Researcher: A phenylalanine sits among leucines and alanines on the helical face of our target, an Hpt domain-containing protein from Arthrobacter. The binder is a nanobody, and residues are numbered sequentially along each chain, without antibody numbering.

Target sequence: MLPLILSPQGRVPLIDHNTLLTLADQLDNPSAVKAFILDFIHVWDERFTRLADTVSRRDHAAAMEAVLSVRTSSMMVGAARLASLASTLEESVRLNDLSGAADILPSVEACGIQTIRELALCSEAVLG

Starting nanobody: EVQLVESGGGLVQAGGSLRLSCVASGIIISTHAMAWYRQPPGNERDWVATIFYEVTLYADSVKGRFTVSRDNAKNTLYLQMNSLEPEDTATYYCWDMSNDIWGQGTLVTVSS

The two are predicted to dock like this:
Amino acid sequence: MLPLILSPQGRVPLIDHNTLLTLADQLDNPSAVKAFILDFIHVWDERFTRLADTVSRRDHAAAMEAVLSVRTSSMMVGAARLASLASTLEESVRLNDLSGAADILPSVEACGIQTIRELALCSEAVLG
Amino acid sequence: EVQLVESGGGLVQAGGSLRLSCVASGIIISTHAMAWYRQPPGNERDWVATIFYEVTLYADSVKGRFTVSRDNAKNTLYLQMNSLEPEDTATYYCWDMSNDIWGQGTLVTVSS
Repeated sequence: MLPLILSPQGRVPLIDHNTLLTLADQLDNPSAVKAFILDFIHVWDERFTRLADTVSRRDHAAAMEAVLSVRTSSMMVGAARLASLASTLEESVRLNDLSGAADILPSVEACGIQTIRELALCSEAVLG
Repeated sequence: EVQLVESGGGLVQAGGSLRLSCVASGIIISTHAMAWYRQPPGNERDWVATIFYEVTLYADSVKGRFTVSRDNAKNTLYLQMNSLEPEDTATYYCWDMSNDIWGQGTLVTVSS
């Protein structure tokens, strides 16, 4: 029997709903919160494509820009699991381990797709 | 052409102040989440501050010394840096999260 190793990213919730609720309370502007979420959704494919491309080309500086983009935007919209995966990939880039970074890309892509779907549902619920 | 152009960097003595500007053209940034990052010499880019409408967030290392702000009429993001330390020496970049666009950077050197 092969042991199952649970990754730390697998235990982190997909969406930290408290982040979005806190932002909504602080802004007192539901339209701004919805637009914020929709901007993340709209840009995701391009953001991930740039990350994958820069890591595959082994362009350290561009890969660092791309992974910081993923991590920071994910943190701000409450995409906690995606932010955690991005942090792991960011560490590989900082260590100049772009092969290790490339190994994480499929997980980032799958999580991003799941995140986009869930954030779309959250944006409708917040503004109804 | 969409651009973010940073300016205001330079040489300053420890304890001094500088104000950085990031002028946006080709896009309107008033409703965007905007951030400042910095890259110390020989190191990687690190987050400094974020602003989204009236909400501001700061890295612990700059909290209380730096203030991020925005002038929507000028389509410009600012970073007011006070009580500068040699460790603040870096190239400073602005970033538009909504469009995922980075500026070219402005160098700040803090001498001891």

How do they meet?

Modeller: Every structure and outcome here is computed, and none rests on a binding measurement. That phenylalanine, the target's Phe36, meets all three of the binder's CDR loops. CDR2 also covers the target's Leu23, Leu27 and Ala32, CDR3 reaches Asp39, Arg47 and Arg50, and the framework lies along the stretch from His60 to Thr72 and against Arg94.

Researcher: The binder's Tyr53, in CDR2, rests against the target's Leu27 and Ala32. Would Tyr53Ile tighten or loosen the grip?

Modeller: Loosen it, the predictions say. No reliable pose emerges. Isoleucine is hydrophobic, but its short, branched shape may be a poor substitute for a flat ring.

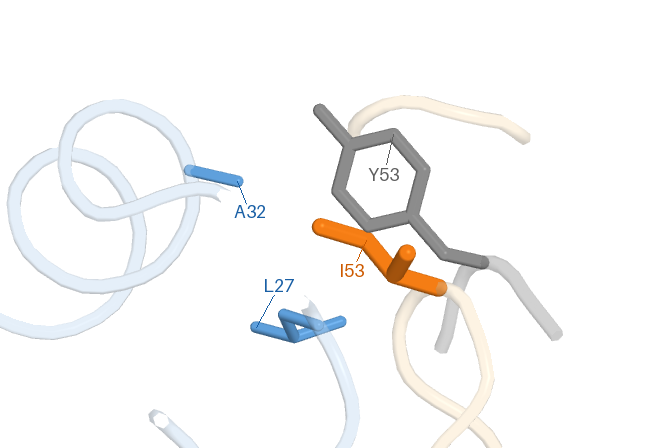
Tyr53Ile beside the target's Leu27 and Ala32, with the old side chain gray, the new one orange and target residues blue. Each close-up shows one of several predicted models, with close polar atoms joined by dashes; some don't hold up in repeat predictions, and the text doesn't count them.

Researcher: The binder's Asp100, in CDR3, forms salt bridges with the target's Arg47 and Arg50 and a hydrogen bond to Ser69. How would you describe the impact of Asp100Met?

Modeller: Negative, most likely, and the modelled placement is uncertain. Methionine has no charge to offer the arginines, which probably explains the decline.

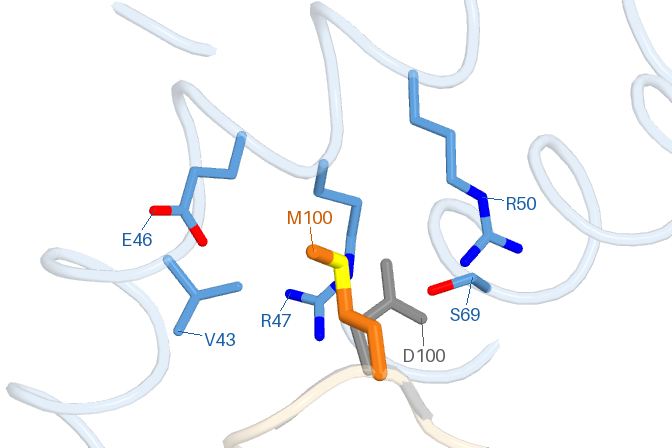
Asp100Met near the target's Arg47, Arg50 and Ser69.

Researcher: In CDR2, Phe52 nestles among the target's Leu23, Leu27, Ala32 and Phe36. Would Phe52Ser make a stronger or weaker binder?

Modeller: Weaker, by prediction, with no trustworthy pose. A small polar serine would presumably leave much of that hydrophobic patch uncovered.

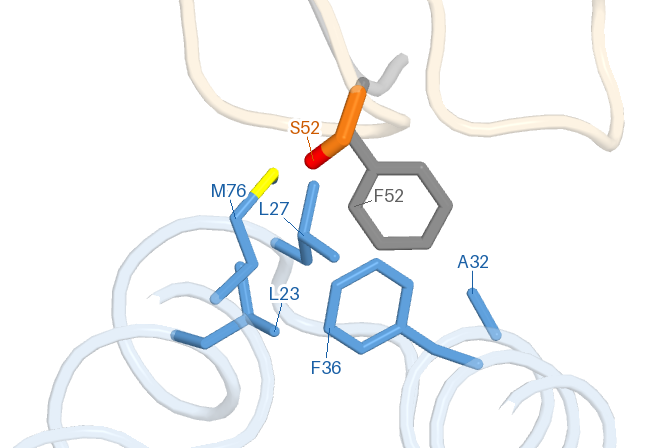
Phe52Ser, laid onto the earlier pose, with the target's Leu23, Leu27, Ala32 and Phe36.

Researcher: Met97 in CDR3 touches the target's Phe36, Ser73 and Met76, and has a backbone hydrogen bond to Arg47. What verdict would you give Met97Trp?

Modeller: Unfavourable; predicted binding goes down. The complex is not confidently defined, but the rigid double ring may be too large for the space methionine occupies.

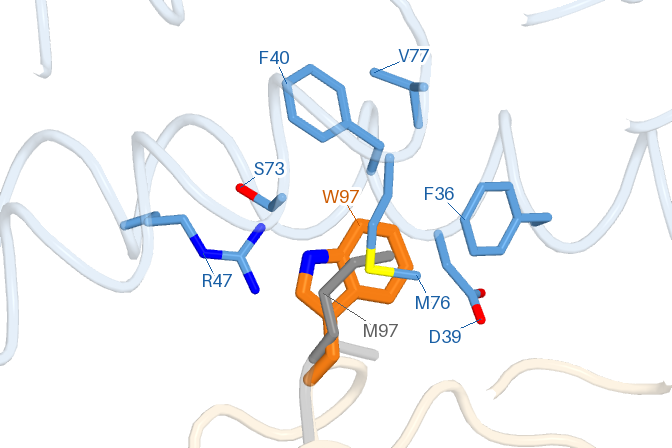
Met97Trp among the target's Phe36, Phe40, Ser73 and Met76.

Researcher: Back at the binder's Asp100, between the target's arginines and Ser69, how does Asp100Asn compare with the best design so far?

Modeller: It is expected to bind more weakly, and it finds no settled position. Asparagine keeps nearly the same shape and can still hydrogen-bond, which suggests that the negative charge matters.

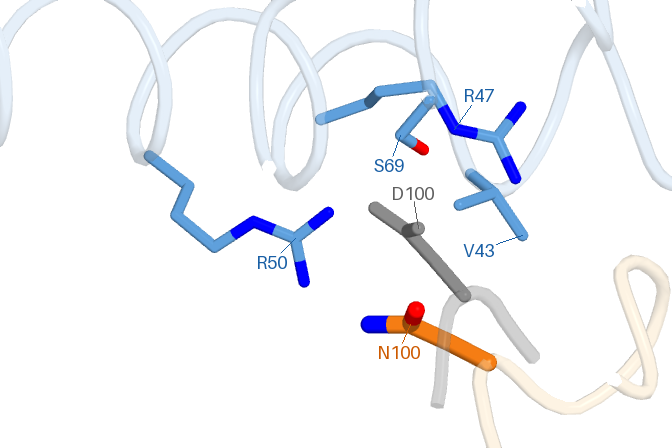
Asp100Asn beside the target's Arg47, Arg50 and Ser69.

Researcher: Would Asp100Gly, removing the side chain that makes those same contacts, tighten or loosen the hold?

Modeller: The computed hold loosens, again without a dependable pose. Glycine cannot form the salt bridges, and it may also make CDR3 floppier.

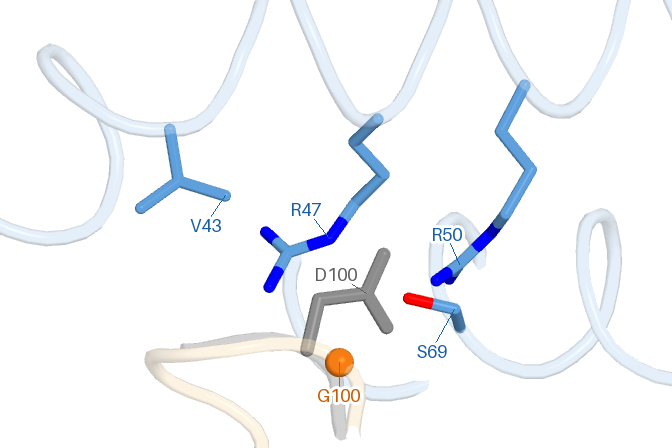
Asp100Gly with the target's Arg47, Arg50 and Ser69.

Researcher: Phe52Tyr adds a hydroxyl to the binder's ring that sits against the target's Leu23, Leu27, Ala32 and Phe36. What is its impact?

Modeller: Positive, in the predictions, so this becomes the best design so far. Tyr52 gives up Leu23, keeps the other contacts and hydrogen-bonds to the backbone of Ala32. A polar anchor added to the same ring plausibly explains the gain. Farther off, the binder's Glu44 trades its contacts with His60 and Met64 for a salt bridge to Arg94, and its Tyr37 leaves Leu68.

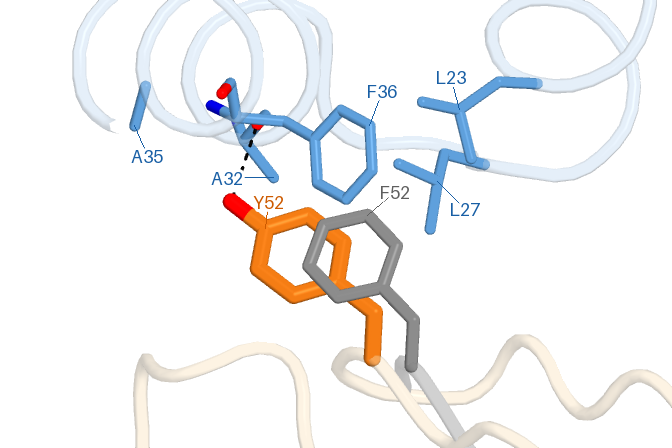
Phe52Tyr among the target's Leu23, Leu27, Ala32, Ala35 and Phe36.

Researcher: With Tyr52 carried forward, consider His32 in CDR1, which makes no lasting contact with the target. Is the His32Ser candidate stronger or weaker?

Modeller: Much weaker, as modelled, and its placement is unreliable. The contacts don't explain this, though an indirect effect on loop shape is possible.

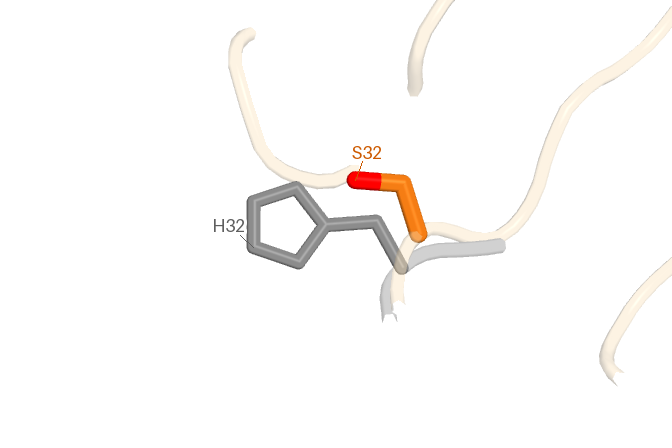
His32Ser, with no target residue close enough to be drawn.

Researcher: In the current design, the binder's Tyr53 touches just the target's Ala32. What is your verdict on Tyr53Phe?

Modeller: Very unfavourable; predicted binding falls sharply and no clear pose remains. Only the hydroxyl is gone, so a ring alone seems insufficient. Tyr53 shows no hydrogen bond to the target, however, and the reason stays unclear.

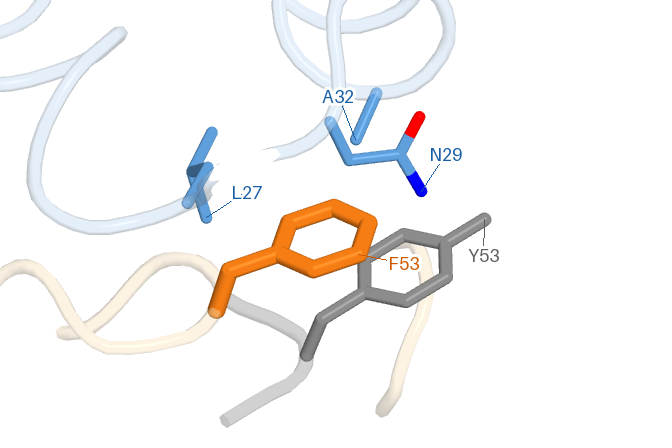
Tyr53Phe near the target's Leu27, Asn29 and Ala32.

Researcher: The binder's Tyr52 lies against the target's Leu27, Ala32 and Phe36 and bonds to the Ala32 backbone. How does Tyr52Val compare with the best design so far?

Modeller: It is predicted to bind far more weakly, with no convincing arrangement. Valine is hydrophobic but probably too short to span the patch, and it has no hydroxyl for the backbone bond.

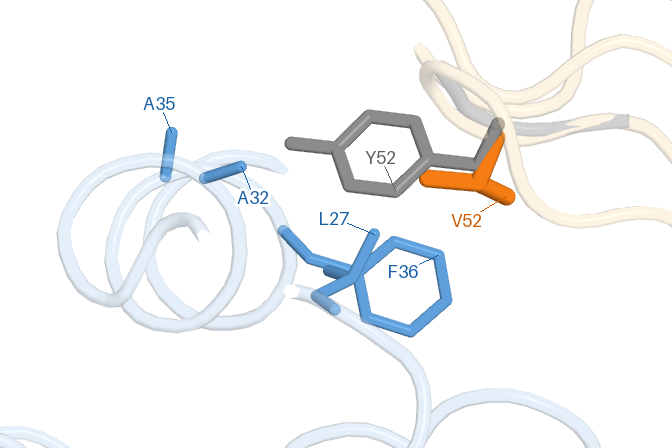
Tyr52Val, laid onto the earlier pose, with the target's Leu27, Ala32, Ala35 and Phe36.

Researcher: Alongside Tyr52, the binder's Asp100 still pairs with the target's Arg47 and Arg50 and bonds to Ser69. Would Asp100Asn tighten or loosen the grip in this setting?

Modeller: Loosen it greatly, by prediction, leaving the pose in doubt. The extra bond in CDR2 apparently cannot make up for losing the charge in CDR3.

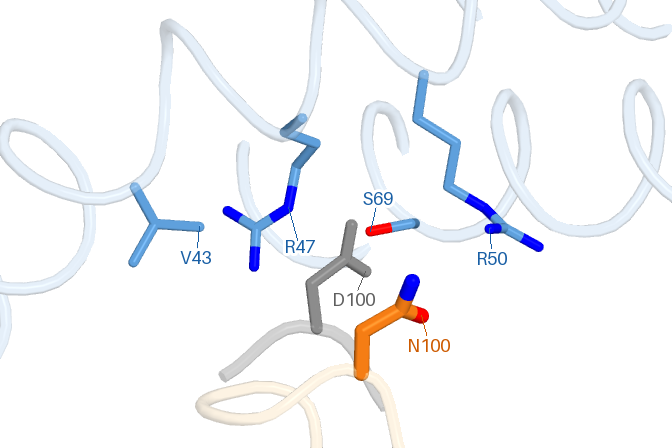
Asp100Asn with the target's Arg47, Arg50 and Ser69.

Researcher: Its CDR3 neighbour Asn99 has no consistent target contact. How would you describe the impact of Asn99Ser?

Modeller: Strongly positive, the modelling indicates, making this the best design so far. Ser99 has no regular partner on the target either, but contacts shift elsewhere. The binder's Tyr37, Glu44 and Arg45 settle against Leu68, Met64 and Glu65, respectively. Glu44 loses its salt bridge to Arg94, Trp95 leaves Ser73, and Asp100 draws away from Arg47. Serine may favour a better CDR3 shape, although the contacts alone don't account for so large a gain.

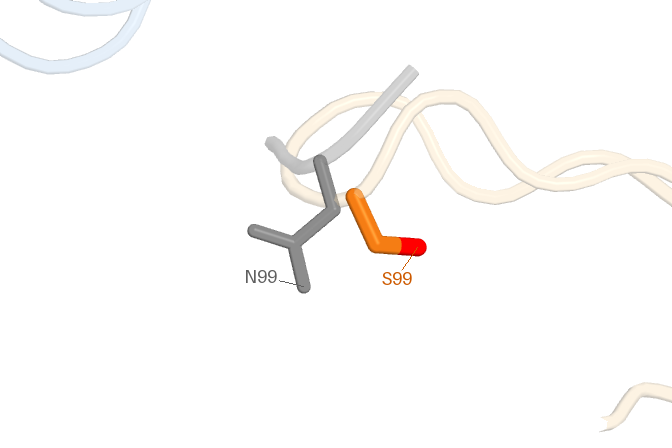
Asn99Ser, with no target residue near enough to be shown.

Researcher: We now carry Phe52Tyr/Asn99Ser, where Asp100 has a salt bridge to the target's Arg50 and a hydrogen bond to Ser69. Would Asp100Ile give a stronger or weaker binder?

Modeller: A far weaker one is predicted. Ile100 does fit against the target's Val43, Glu46, Arg47 and Arg50, and the binder's Trp95 and Met97 pick up Ser73 and Asp39. But both of the aspartate's polar bonds vanish, as do the links from the binder's Arg45 and Asp46 to Arg94 and from Tyr37 to Leu68. Nonpolar contact seems a poor exchange for charge pairing here.

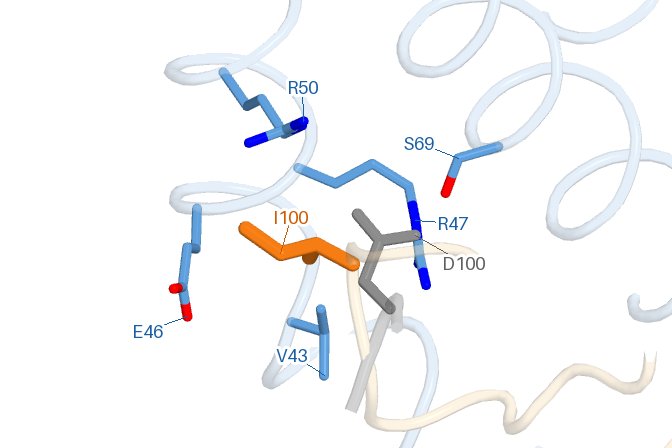
Asp100Ile among the target's Val43, Glu46, Arg47, Arg50 and Ser69.

Researcher: Ala33, in CDR1, sits against the target's Phe36. What verdict would you give Ala33His?

Modeller: Strongly unfavourable; computed binding drops steeply, and the nanobody cannot be placed with confidence. Where a methyl group already reaches Phe36, a histidine ring probably lacks room.

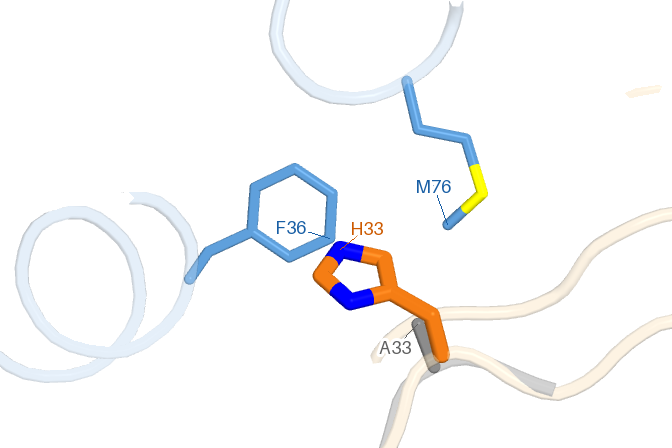
Ala33His, laid onto the earlier pose, beside the target's Phe36 and Met76.

Researcher: In this design the binder's Tyr53 touches both Leu27 and Ala32 on the target. How does Tyr53Asp compare with the best design so far?

Modeller: It is expected to bind much more weakly, with no reliable pose. A short, charged side chain likely suits those nonpolar neighbours badly. Since isoleucine and phenylalanine also fall short, the preference seems specific to tyrosine.

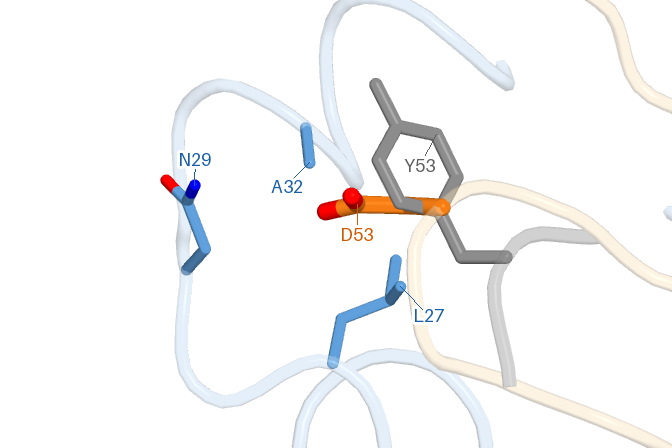
Tyr53Asp near the target's Leu27, Asn29 and Ala32.

Researcher: The binder's Met97 still meets the target's Phe36, Ser73 and Met76, with its backbone bonded to Arg47. Would Met97Phe tighten or loosen the grip?

Modeller: Neither, likely; predicted binding is about level, so methionine stays. Phe97 keeps those contacts and adds the target's Asp39 and Phe40. The binder's Trp95 gains Ser73 and Met76, and Arg45 gains a backbone hydrogen bond with Arg71. Meanwhile Tyr37 loses Leu68 and its bond to Thr72, and Glu44 leaves Met64. Gains and losses may cancel, with a single ring fitting where tryptophan seemed too big.

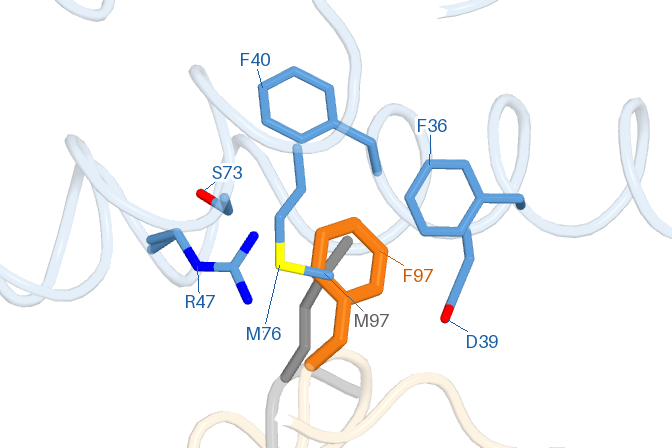
Met97Phe among the target's Phe36, Asp39, Phe40, Ser73 and Met76.

Researcher: What is the impact of Tyr52His, replacing the binder's ring that covers the target's Leu27, Ala32 and Phe36 and bonds to the Ala32 backbone?

Modeller: Strongly negative, by prediction, and the pose is unresolved. Histidine is aromatic but smaller and more polar, so it may neither cover the patch nor reach the backbone.

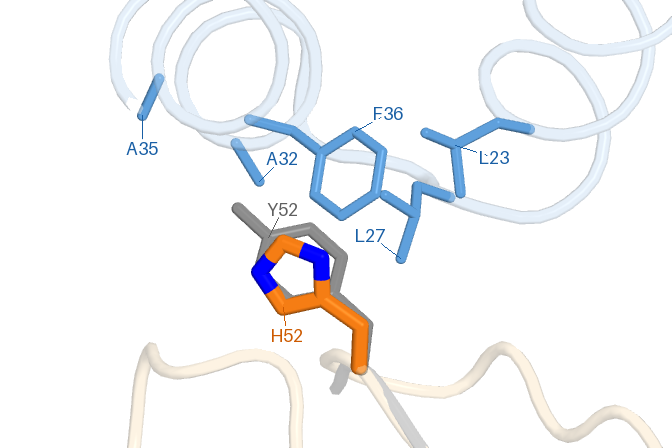
Tyr52His, laid onto the earlier pose, with the target's Leu23, Leu27, Ala32 and Phe36.

Researcher: The binder's His32 still has no steady contact with the target. With Ser99 in place, would His32Ser give a stronger or weaker binder?

Modeller: Stronger, in the predictions, and it becomes the best design so far. Ser32 makes no lasting contact either, so contacts offer no explanation. The same substitution was predicted to be very harmful beside Asn99, and position 99 is the only difference between the two settings. CDR1 and CDR3 may therefore influence each other's shape.

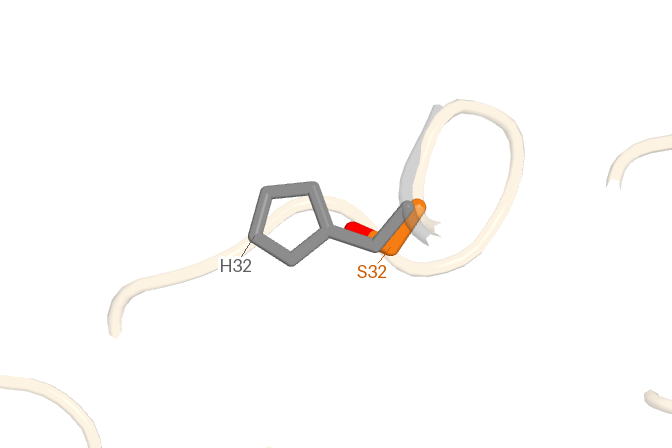
His32Ser, with no target residue within drawing distance.

Researcher: Which design comes out best overall?

Modeller: His32Ser/Phe52Tyr/Asn99Ser, which has a confidently modelled interface and is predicted to bind far better than the starting nanobody.

Final sequence: EVQLVESGGGLVQAGGSLRLSCVASGIIISTSAMAWYRQPPGNERDWVATIYYEVTLYADSVKGRFTVSRDNAKNTLYLQMNSLEPEDTATYYCWDMSSDIWGQGTLVTVSS

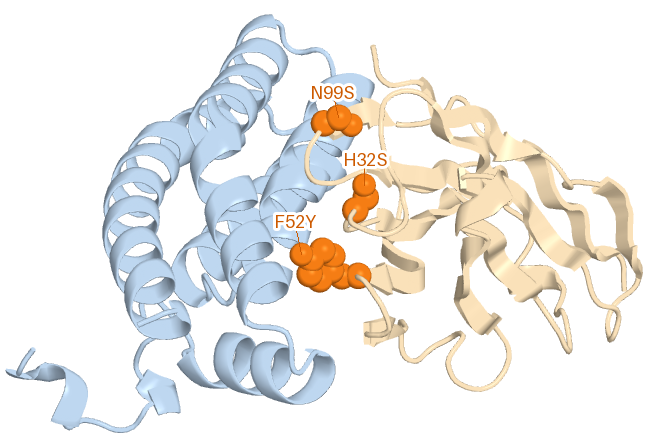
The whole final complex, with the target pale blue, the binder pale orange and the side chains that differ from the start as orange spheres.

Researcher: What does this target want from a binder?

Modeller: The predictions favour tyrosine at binder position 52, covering the target's Leu27, Ala32 and Phe36 and bonding to the Ala32 backbone, with another tyrosine at 53. They favour aspartate at 100, facing Arg50 and Ser69. Around the target's Phe36, they prefer a small alanine at 33 and methionine or phenylalanine at 97. Away from direct contact, serine is favoured at 99, and at 32 only in company with Ser99.

The binder's framework also carries part of the modelled interface, though no candidate varies it: Tyr37 bonds to Thr72, Arg45 pairs with Glu65, and Asp46 with Arg94.

The predictions argue against smaller side chains at 52 or 53, removing the hydroxyl at 53, losing the charge at 100, and adding bulk such as histidine at 33 or tryptophan at 97.